Editing an antibody Fv against a Bradyrhizobium DUF7683 domain-containing protein

Target sequence: MNAAHRLVGYDRQTELEKFEVAIPQRFLGEIRNVVRFDRDDPKATGCYQLTSEQARRIAGMVHRDRLPNGLDFFFEAYAANLDY

Starting Fv, heavy chain (HC) and light chain (LC): VH: QVQLVQSGGEVKKPGASVKVSCKASGYSFTNLTISWVRQAPGQGLEWMGWISALNGKTNYEQKFQGRVTMTTDTSTGTAYMELRSLTSDDTAVYYCARIPFVNVRRRLVRIMDVWGQGTTVTVSS VL: DIQLTQSPDSLAVSLGERATINCKSSQSLTHSGDGKGRLAWYQQKPGQPPKLLIYWTDIRHSGVPDRFSGSGSGTDFTLTISSLQAEDVAVYYCQQLSGGTATFGGGTKVDIK

Predicted structure:
Amino acid sequence: MNAAHRLVGYDRQTELEKFEVAIPQRFLGEIRNVVRFDRDDPKATGCYQLTSEQARRIAGMVHRDRLPNGLDFFFEAYAANLDY
Amino acid sequence: QVQLVQSGGEVKKPGASVKVSCKASGYSFTNLTISWVRQAPGQGLEWMGWISALNGKTNYEQKFQGRVTMTTDTSTGTAYMELRSLTSDDTAVYYCARIPFVNVRRRLVRIMDVWGQGTTVTVSS
Amino acid sequence: DIQLTQSPDSLAVSLGERATINCKSSQSLTHSGDGKGRLAWYQQKPGQPPKLLIYWTDIRHSGVPDRFSGSGSGTDFTLTISSLQAEDVAVYYCQQLSGGTATFGGGTKVDIK
Repeated sequence: MNAAHRLVGYDRQTELEKFEVAIPQRFLGEIRNVVRFDRDDPKATGCYQLTSEQARRIAGMVHRDRLPNGLDFFFEAYAANLDY
Repeated sequence: QVQLVQSGGEVKKPGASVKVSCKASGYSFTNLTISWVRQAPGQGLEWMGWISALNGKTNYEQKFQGRVTMTTDTSTGTAYMELRSLTSDDTAVYYCARIPFVNVRRRLVRIMDVWGQGTTVTVSS
Repeated sequence: DIQLTQSPDSLAVSLGERATINCKSSQSLTHSGDGKGRLAWYQQKPGQPPKLLIYWTDIRHSGVPDRFSGSGSGTDFTLTISSLQAEDVAVYYCQQLSGGTATFGGGTKVDIK
């Protein structure tokens, strides 16, 4: 039960994940001002697609000043025990 | 709870248009992609297209190009599908469905997990 | 343009027995290196909207009973109901949702024999 969040970029053509950066839980309150979460998802466990501006604002919180081109960005939770 | 609620059923004459609404409740509307799917009586499911509330982009199935317009109203959290030049072949139940993403082994996968209740459109002379 | 062909059009299965539904795609739904394809299965009962059962070939959606399973790769996909229950009487649809479009199969009606 060690869910963490991430900013994730997926290649627009292949849909393969090509970028991720961890977003510490302490930012979730601030991120609620950037991304409106579904009412039944208060802990933001879903995949939330971001505009370019939303992605830049979230990346700025963790001091990432450039995002790769050609990607679609999402705000996502990590599963505590990921399987491959 | 989280749901999609559609406008009520309609009876139309051939040549008319119909505009069906789909209101999202409990969702972040700006992150929604809404698909429209119809089902004629006794028939299978037929995809019509989708619209992204994030950027307003649409993708219409070729059969409906030129006859369908999908729109959103972010102030009310509502998606619309308008079908023009109706014929009796357009008699169907019209569904909206949301298309969220899930991450599967570092891939995006789209699913249609929540559907509206359906709107019956009857086209008769 | 991707077409999905389901078989059979209908089947009748005794309670507690296995039901098997096939879906064939006109094009491979498996990307090289991905393993399984972006194929989903839906259940629809009369007067109701479709209900998602399976996505990504074999992942059960939340709340779907274990007796439902999906399998396949490439162009050939299967939905299996391992022990048919009375509440499973419905029409089942396969669906691909990738490549910018969605496509549904023609449906398979499942009844109790």

The site spanned target strand residues Tyr10, Phe74 and Glu76 and loop stretches Glu15 to Glu17, Arg36 to Asp40 and Cys47 to Thr51. Numbering is sequential along each chain, and residues without an HC or LC label belong to the target. All structures and outcomes here were computed, and no affinity was measured. Each variant was built on the best design so far, called the working design, and compared with it.

HC L108F, in CDR-H3, produced looser predicted binding and was dropped. HC Leu108 had rested against Tyr10 and Phe74 while its backbone hydrogen-bonded to that of Glu15. The phenylalanine variant could not be placed reliably on the target, so a poor fit for the larger ring was only an inference.

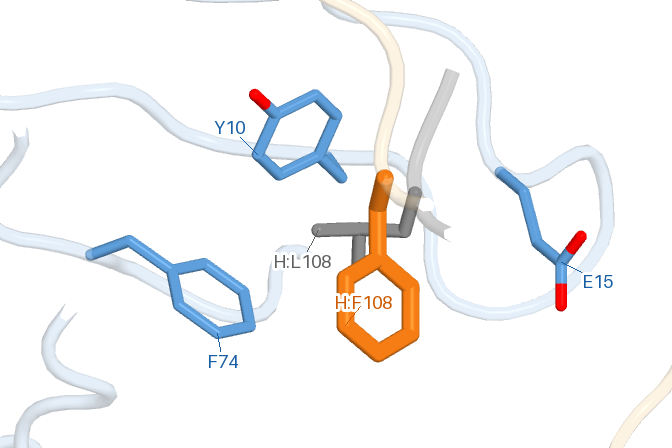
HC L108F near Tyr10, Glu15 and Phe74, with the old side chain gray, the new one orange and target residues blue. Dashes in these pictures mark polar contacts in a single prediction; the discussion ignores those that don't recur across predictions.

The variant with HC R105Y, also in CDR-H3, was a comparable predicted hit and was not kept. The arginine had lain against Tyr84, whereas the tyrosine found no lasting partner. The backbone bond from HC Gly26 to Arg39 and the salt bridge from HC Arg98 to Asp38 also disappeared, at no evident net cost.

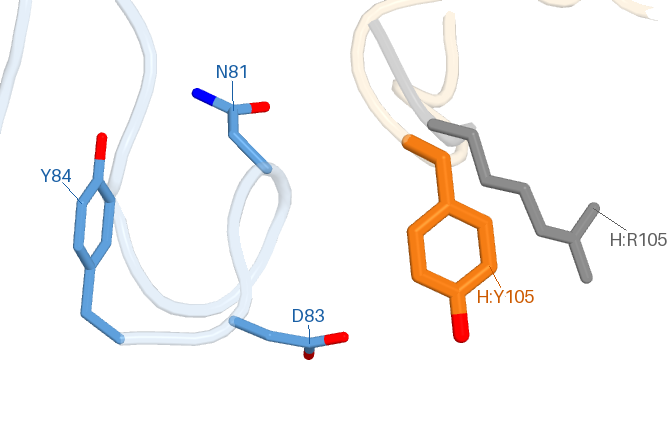
HC R105Y near target Asn81, Asp83 and Tyr84.

Where LC R38P in CDR-L1 and LC L97E in CDR-L3 were made together, predicted affinity climbed sharply, and both entered the working design. The proline gave up the arginine's salt bridge to Glu15, and the glutamate, replacing a leucine with no regular contact, put a like charge near that same residue. Neither change explained the gain. Elsewhere, HC Asn31 gained a hydrogen bond to Asp38 and contact with Tyr48, while HC Gly26, Ser28 and Arg98 lost polar links to that loop. A shift in pose may have helped, but neither edit could be credited alone.

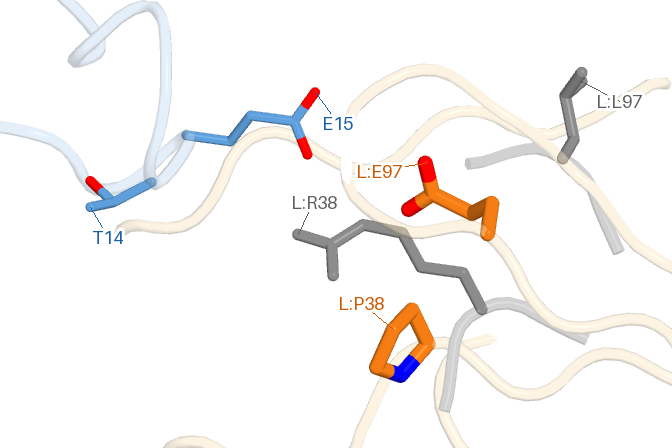
LC R38P and LC L97E near target Thr14 and Glu15.

The predicted interface with HC V109L, in CDR-H3, rated better, and the edit was carried forward. Neither valine nor leucine touched the target consistently. However, the backbones of LC Gly99 and Gly100 now hydrogen-bonded to Glu15, suggesting that the longer side chain helped position the neighboring loops.

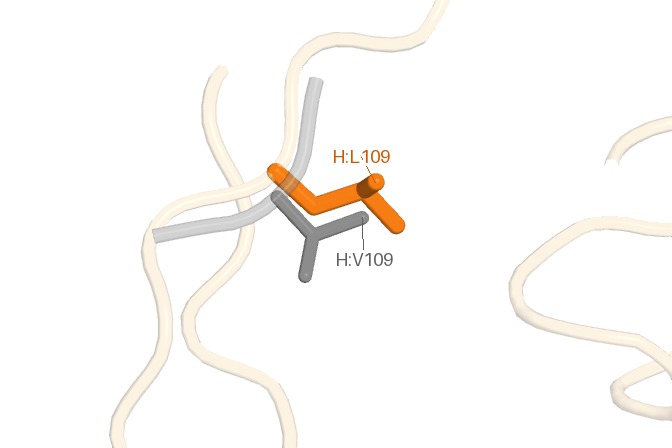
HC V109L, with no target residue close enough to be drawn.

HC Y27F with HC N31F, both in CDR-H1, made the modelled binder less potent, and the pair was dropped. HC Phe27 only grazed Asp38, where the tyrosine had made no stable contact. HC Phe31 still met Tyr48 but could not reproduce the asparagine's hydrogen bonds to Asp38 and the Arg36 backbone. HC Ser28 also left Arg36, and the LC glycines lost their bonds to Glu15. The missing polar contacts were a plausible cause, though the edits were not separated.

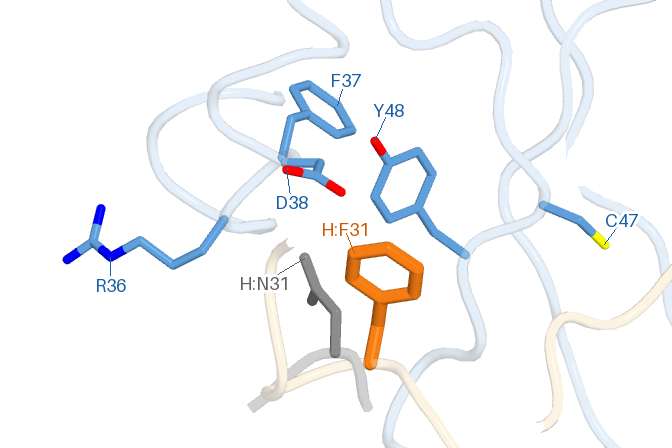
HC N31F near target Arg36, Phe37, Asp38, Cys47 and Tyr48.

HC P100Q, in CDR-H3, produced tighter predicted binding and joined the working design. The proline had no persistent target contact, and the glutamine merely brushed Cys47. That seemed too little to explain the gain, although removing proline's backbone constraint may have let the loop settle better.

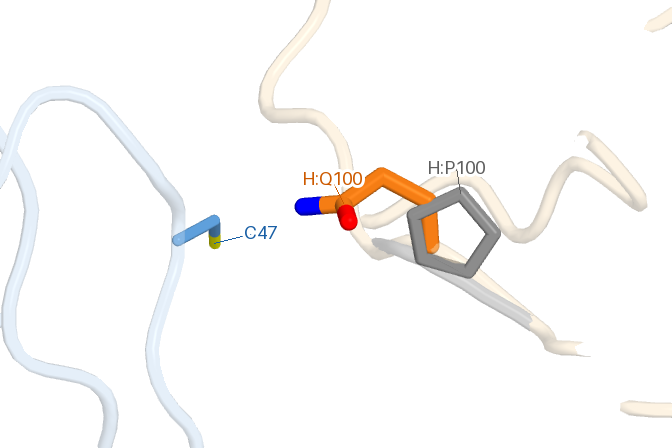
HC P100Q near target Cys47.

The variant with HC L108G was a weaker predicted hit and was set aside. Glycine kept the backbone bond to Glu15 but had no side chain to cover Tyr10 and Phe74. HC Phe101 picked up contact with Tyr10, apparently without making up for the leucine's lost hydrophobic packing.

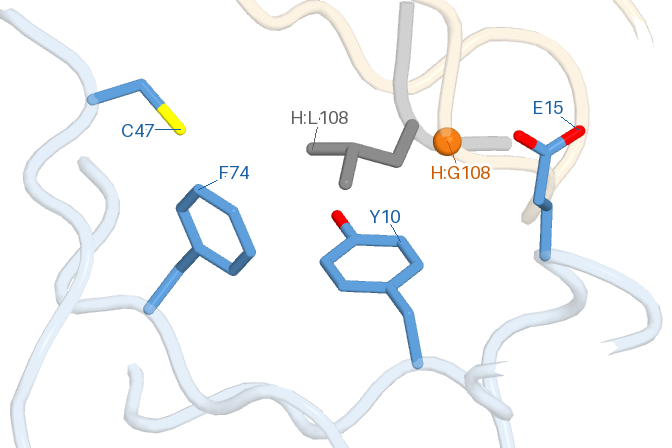
HC L108G near target Tyr10, Glu15, Cys47 and Phe74.

Where HC R110F was made in CDR-H3, predicted affinity fell steeply, so the arginine stayed. In the working design it formed a salt bridge with Glu15, while phenylalanine made no lasting target contact. This pointed to a need for positive charge here, beside a carboxylate that an uncharged ring could not pair with.

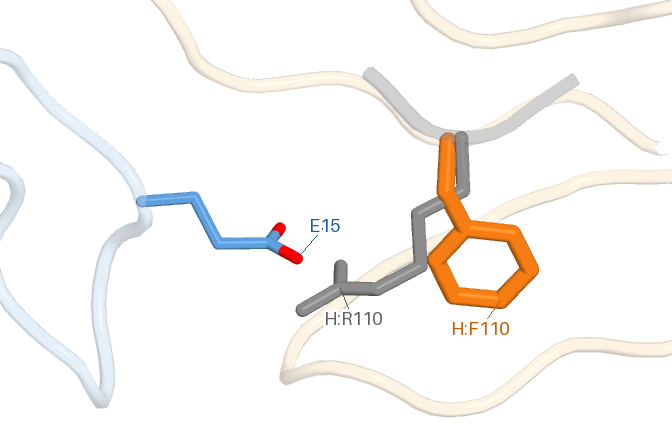
HC R110F near target Glu15.

The predicted interface with HC L108Y rated far worse, and the edit was dropped. Tyrosine retained the leucine's contacts with Tyr10, Phe74 and the Glu15 backbone, packed against Glu15 as well, and hydrogen-bonded to Asp72. The added contacts did not account for the loss. Together with the phenylalanine and glycine variants, the result suggested a spot that needed filling but suited an aliphatic side chain better than a bulky ring.

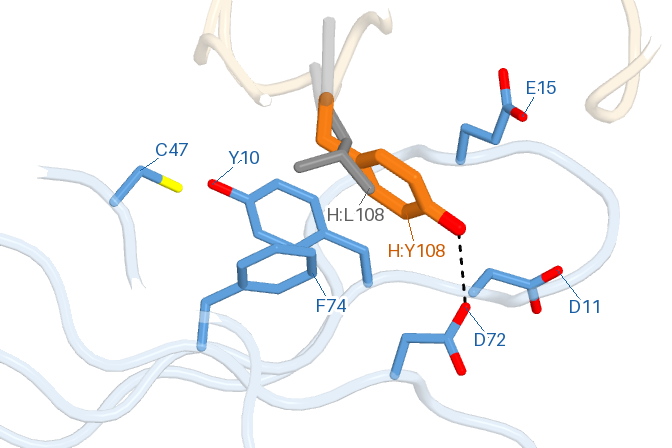
HC L108Y near target Tyr10, Asp11, Glu15, Cys47, Asp72 and Phe74.

HC F101R with HC L108A, both in CDR-H3, left the modelled binder far less potent, and neither was kept. HC Phe101 had sat against Cys47 and Phe74, next to the patch covered by HC Leu108. The variant gave no dependable pose. Adding a charge and shrinking the leucine probably undermined the hydrophobic center of the interface, though each edit's share was unknown.

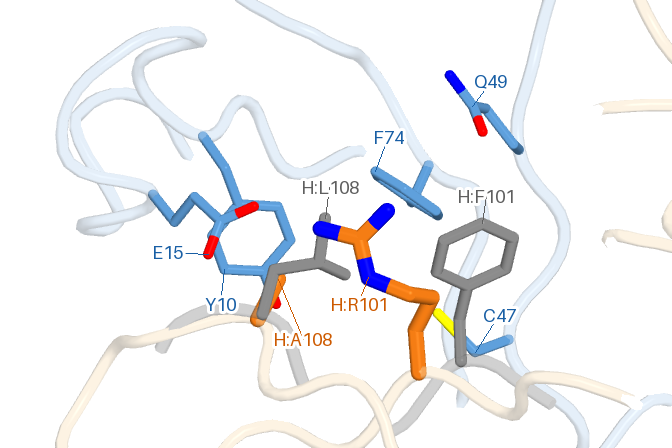
HC F101R and HC L108A near target Tyr10, Glu15, Cys47, Gln49 and Phe74.

HC Y27H produced equivalent predicted binding and was not adopted. By this stage the tyrosine lay against Asp38 and Asp40. Histidine stayed against Asp38 and hydrogen-bonded to it but no longer reached Asp40, which looked like an even trade.

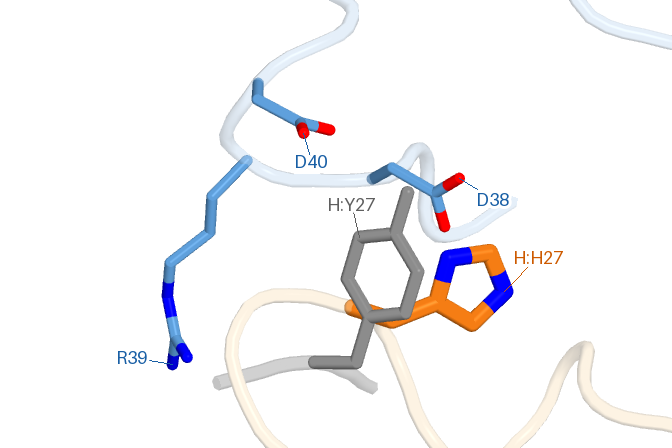
HC Y27H near target Asp38, Arg39 and Asp40.

The variant with HC N103Y in CDR-H3 and LC S98N in CDR-L3 was a weaker predicted hit and was discarded. HC Asn103 had hydrogen-bonded to Tyr10, Glu17 and Glu76. Tyrosine spread across those residues and Arg6 but kept only the bond to Glu17. LC Asn98 lost the serine's faint touch on Glu15. The compact amide probably suited this polar cluster better, although the LC edit may have contributed.

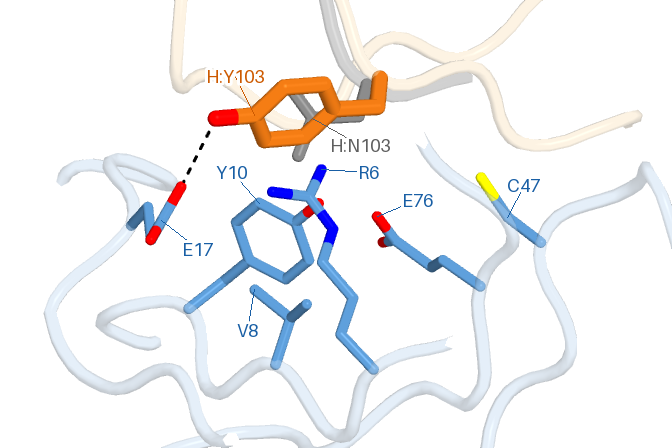
HC N103Y near target Arg6, Val8, Tyr10, Glu17, Cys47 and Glu76.

Where HC Y27V was combined with HC R107F in CDR-H3, predicted affinity was preserved, and the working design stood. Valine lost Asp40 and scarcely reached Asp38. Phenylalanine lay against Glu15 and Leu16 as the arginine had, but without its salt bridge to Glu15, and HC Asn103 gained contact with Asn81. Charge seemed less important at HC position 107 than at 110.

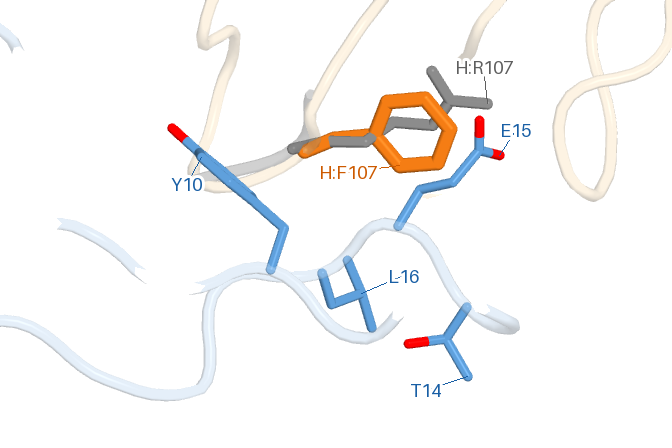
HC R107F near target Tyr10, Thr14, Glu15 and Leu16.

The predicted interface with HC V102I, in CDR-H3, rated about equal, and valine was retained. Isoleucine exchanged a marginal contact with Cys47 for packing against Leu82, a hydrophobic pairing that brought no clear benefit.

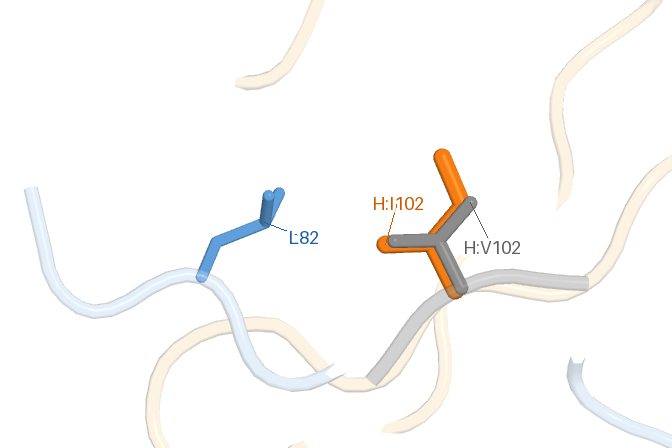
HC V102I near target Leu82.

HC R107Y with LC G100A in CDR-L3 left the modelled binder about equally potent, and neither was carried forward. Tyrosine kept the packing against Glu15 and Leu16 without the salt bridge. Alanine lost the glycine's backbone hydrogen bond to Glu15 and only skimmed that residue. Neither polar contact appeared essential in this combination.

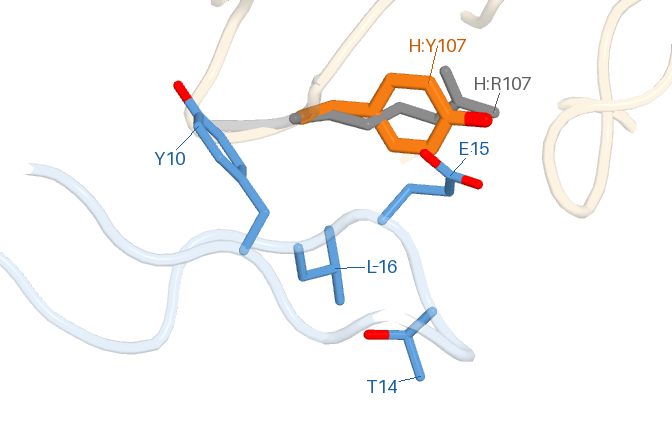
HC R107Y near target Tyr10, Thr14, Glu15 and Leu16.

HC L54A in CDR-H2 with HC R107K produced equivalent predicted binding, and the working design was unchanged. Alanine kept the leucine's contacts with Gln49 and Thr51 but lost Leu50, while lysine held Leu16 and let go of Glu15. HC Asn31 traded Arg36, Asp38 and Tyr48 for a hydrogen bond to the Gln49 backbone. HC Val2 met Asp40, and HC Gly26 regained its backbone bond to Arg39. These rearrangements may have offset the losses.

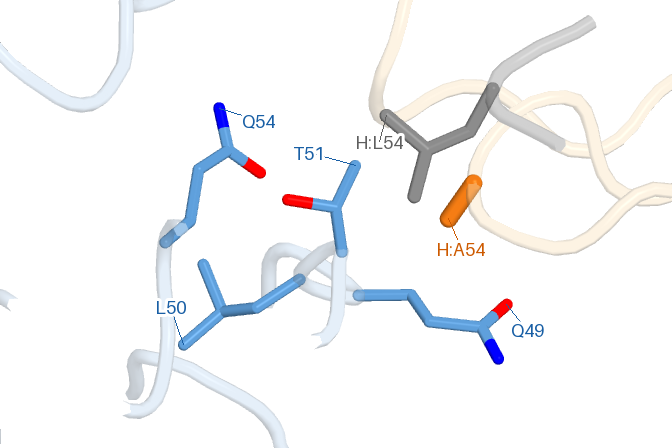
HC L54A near target Gln49, Leu50, Thr51 and Gln54.

The best design overall carried LC R38P, LC L97E, HC V109L and HC P100Q. It was predicted to bind far better than the starting Fv, with a confidently modelled interface.

Final Fv: VH: QVQLVQSGGEVKKPGASVKVSCKASGYSFTNLTISWVRQAPGQGLEWMGWISALNGKTNYEQKFQGRVTMTTDTSTGTAYMELRSLTSDDTAVYYCARIQFVNVRRRLLRIMDVWGQGTTVTVSS VL: DIQLTQSPDSLAVSLGERATINCKSSQSLTHSGDGKGPLAWYQQKPGQPPKLLIYWTDIRHSGVPDRFSGSGSGTDFTLTISSLQAEDVAVYYCQQESGGTATFGGGTKVDIK

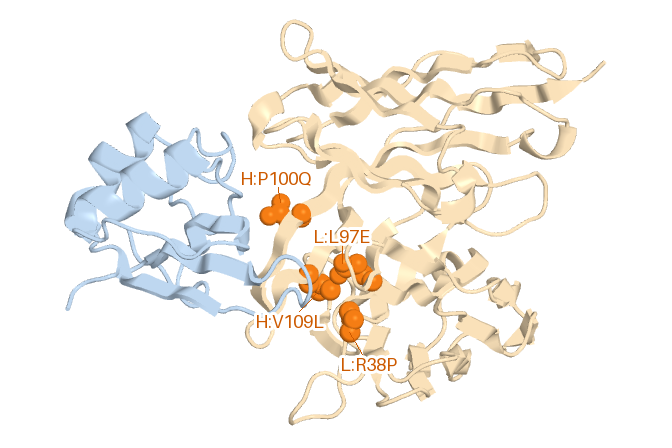
The whole final complex, with the target pale blue, the binder pale orange and side chains that differ from the start as orange spheres.

The predictions favored an interface built around CDR-H3. Leucine at HC 108 covered Tyr10 and Phe74, phenylalanine at HC 101 lay against Cys47 and Phe74, and arginine at HC 110 paired with Glu15. Small polar amides seemed to suit HC 103, facing Tyr10, Glu17 and Glu76, and HC 31, facing Arg36 and Asp38. The evidence for HC 31, 101 and 103 came only from paired edits.

Leucine at HC 109, glutamine at HC 100 and the LC Pro38 and Glu97 pair were also favored, probably through loop positioning more than direct contact. HC 27, 54, 102, 105 and 107 tolerated at least some substitutions, and HC 107 kept its contact with Leu16 whether basic or aromatic. The predictions argued against aromatic or very small residues at HC 108, an uncharged ring at HC 110, and probably charge at HC 101 or rings in place of the asparagines at HC 31 and 103.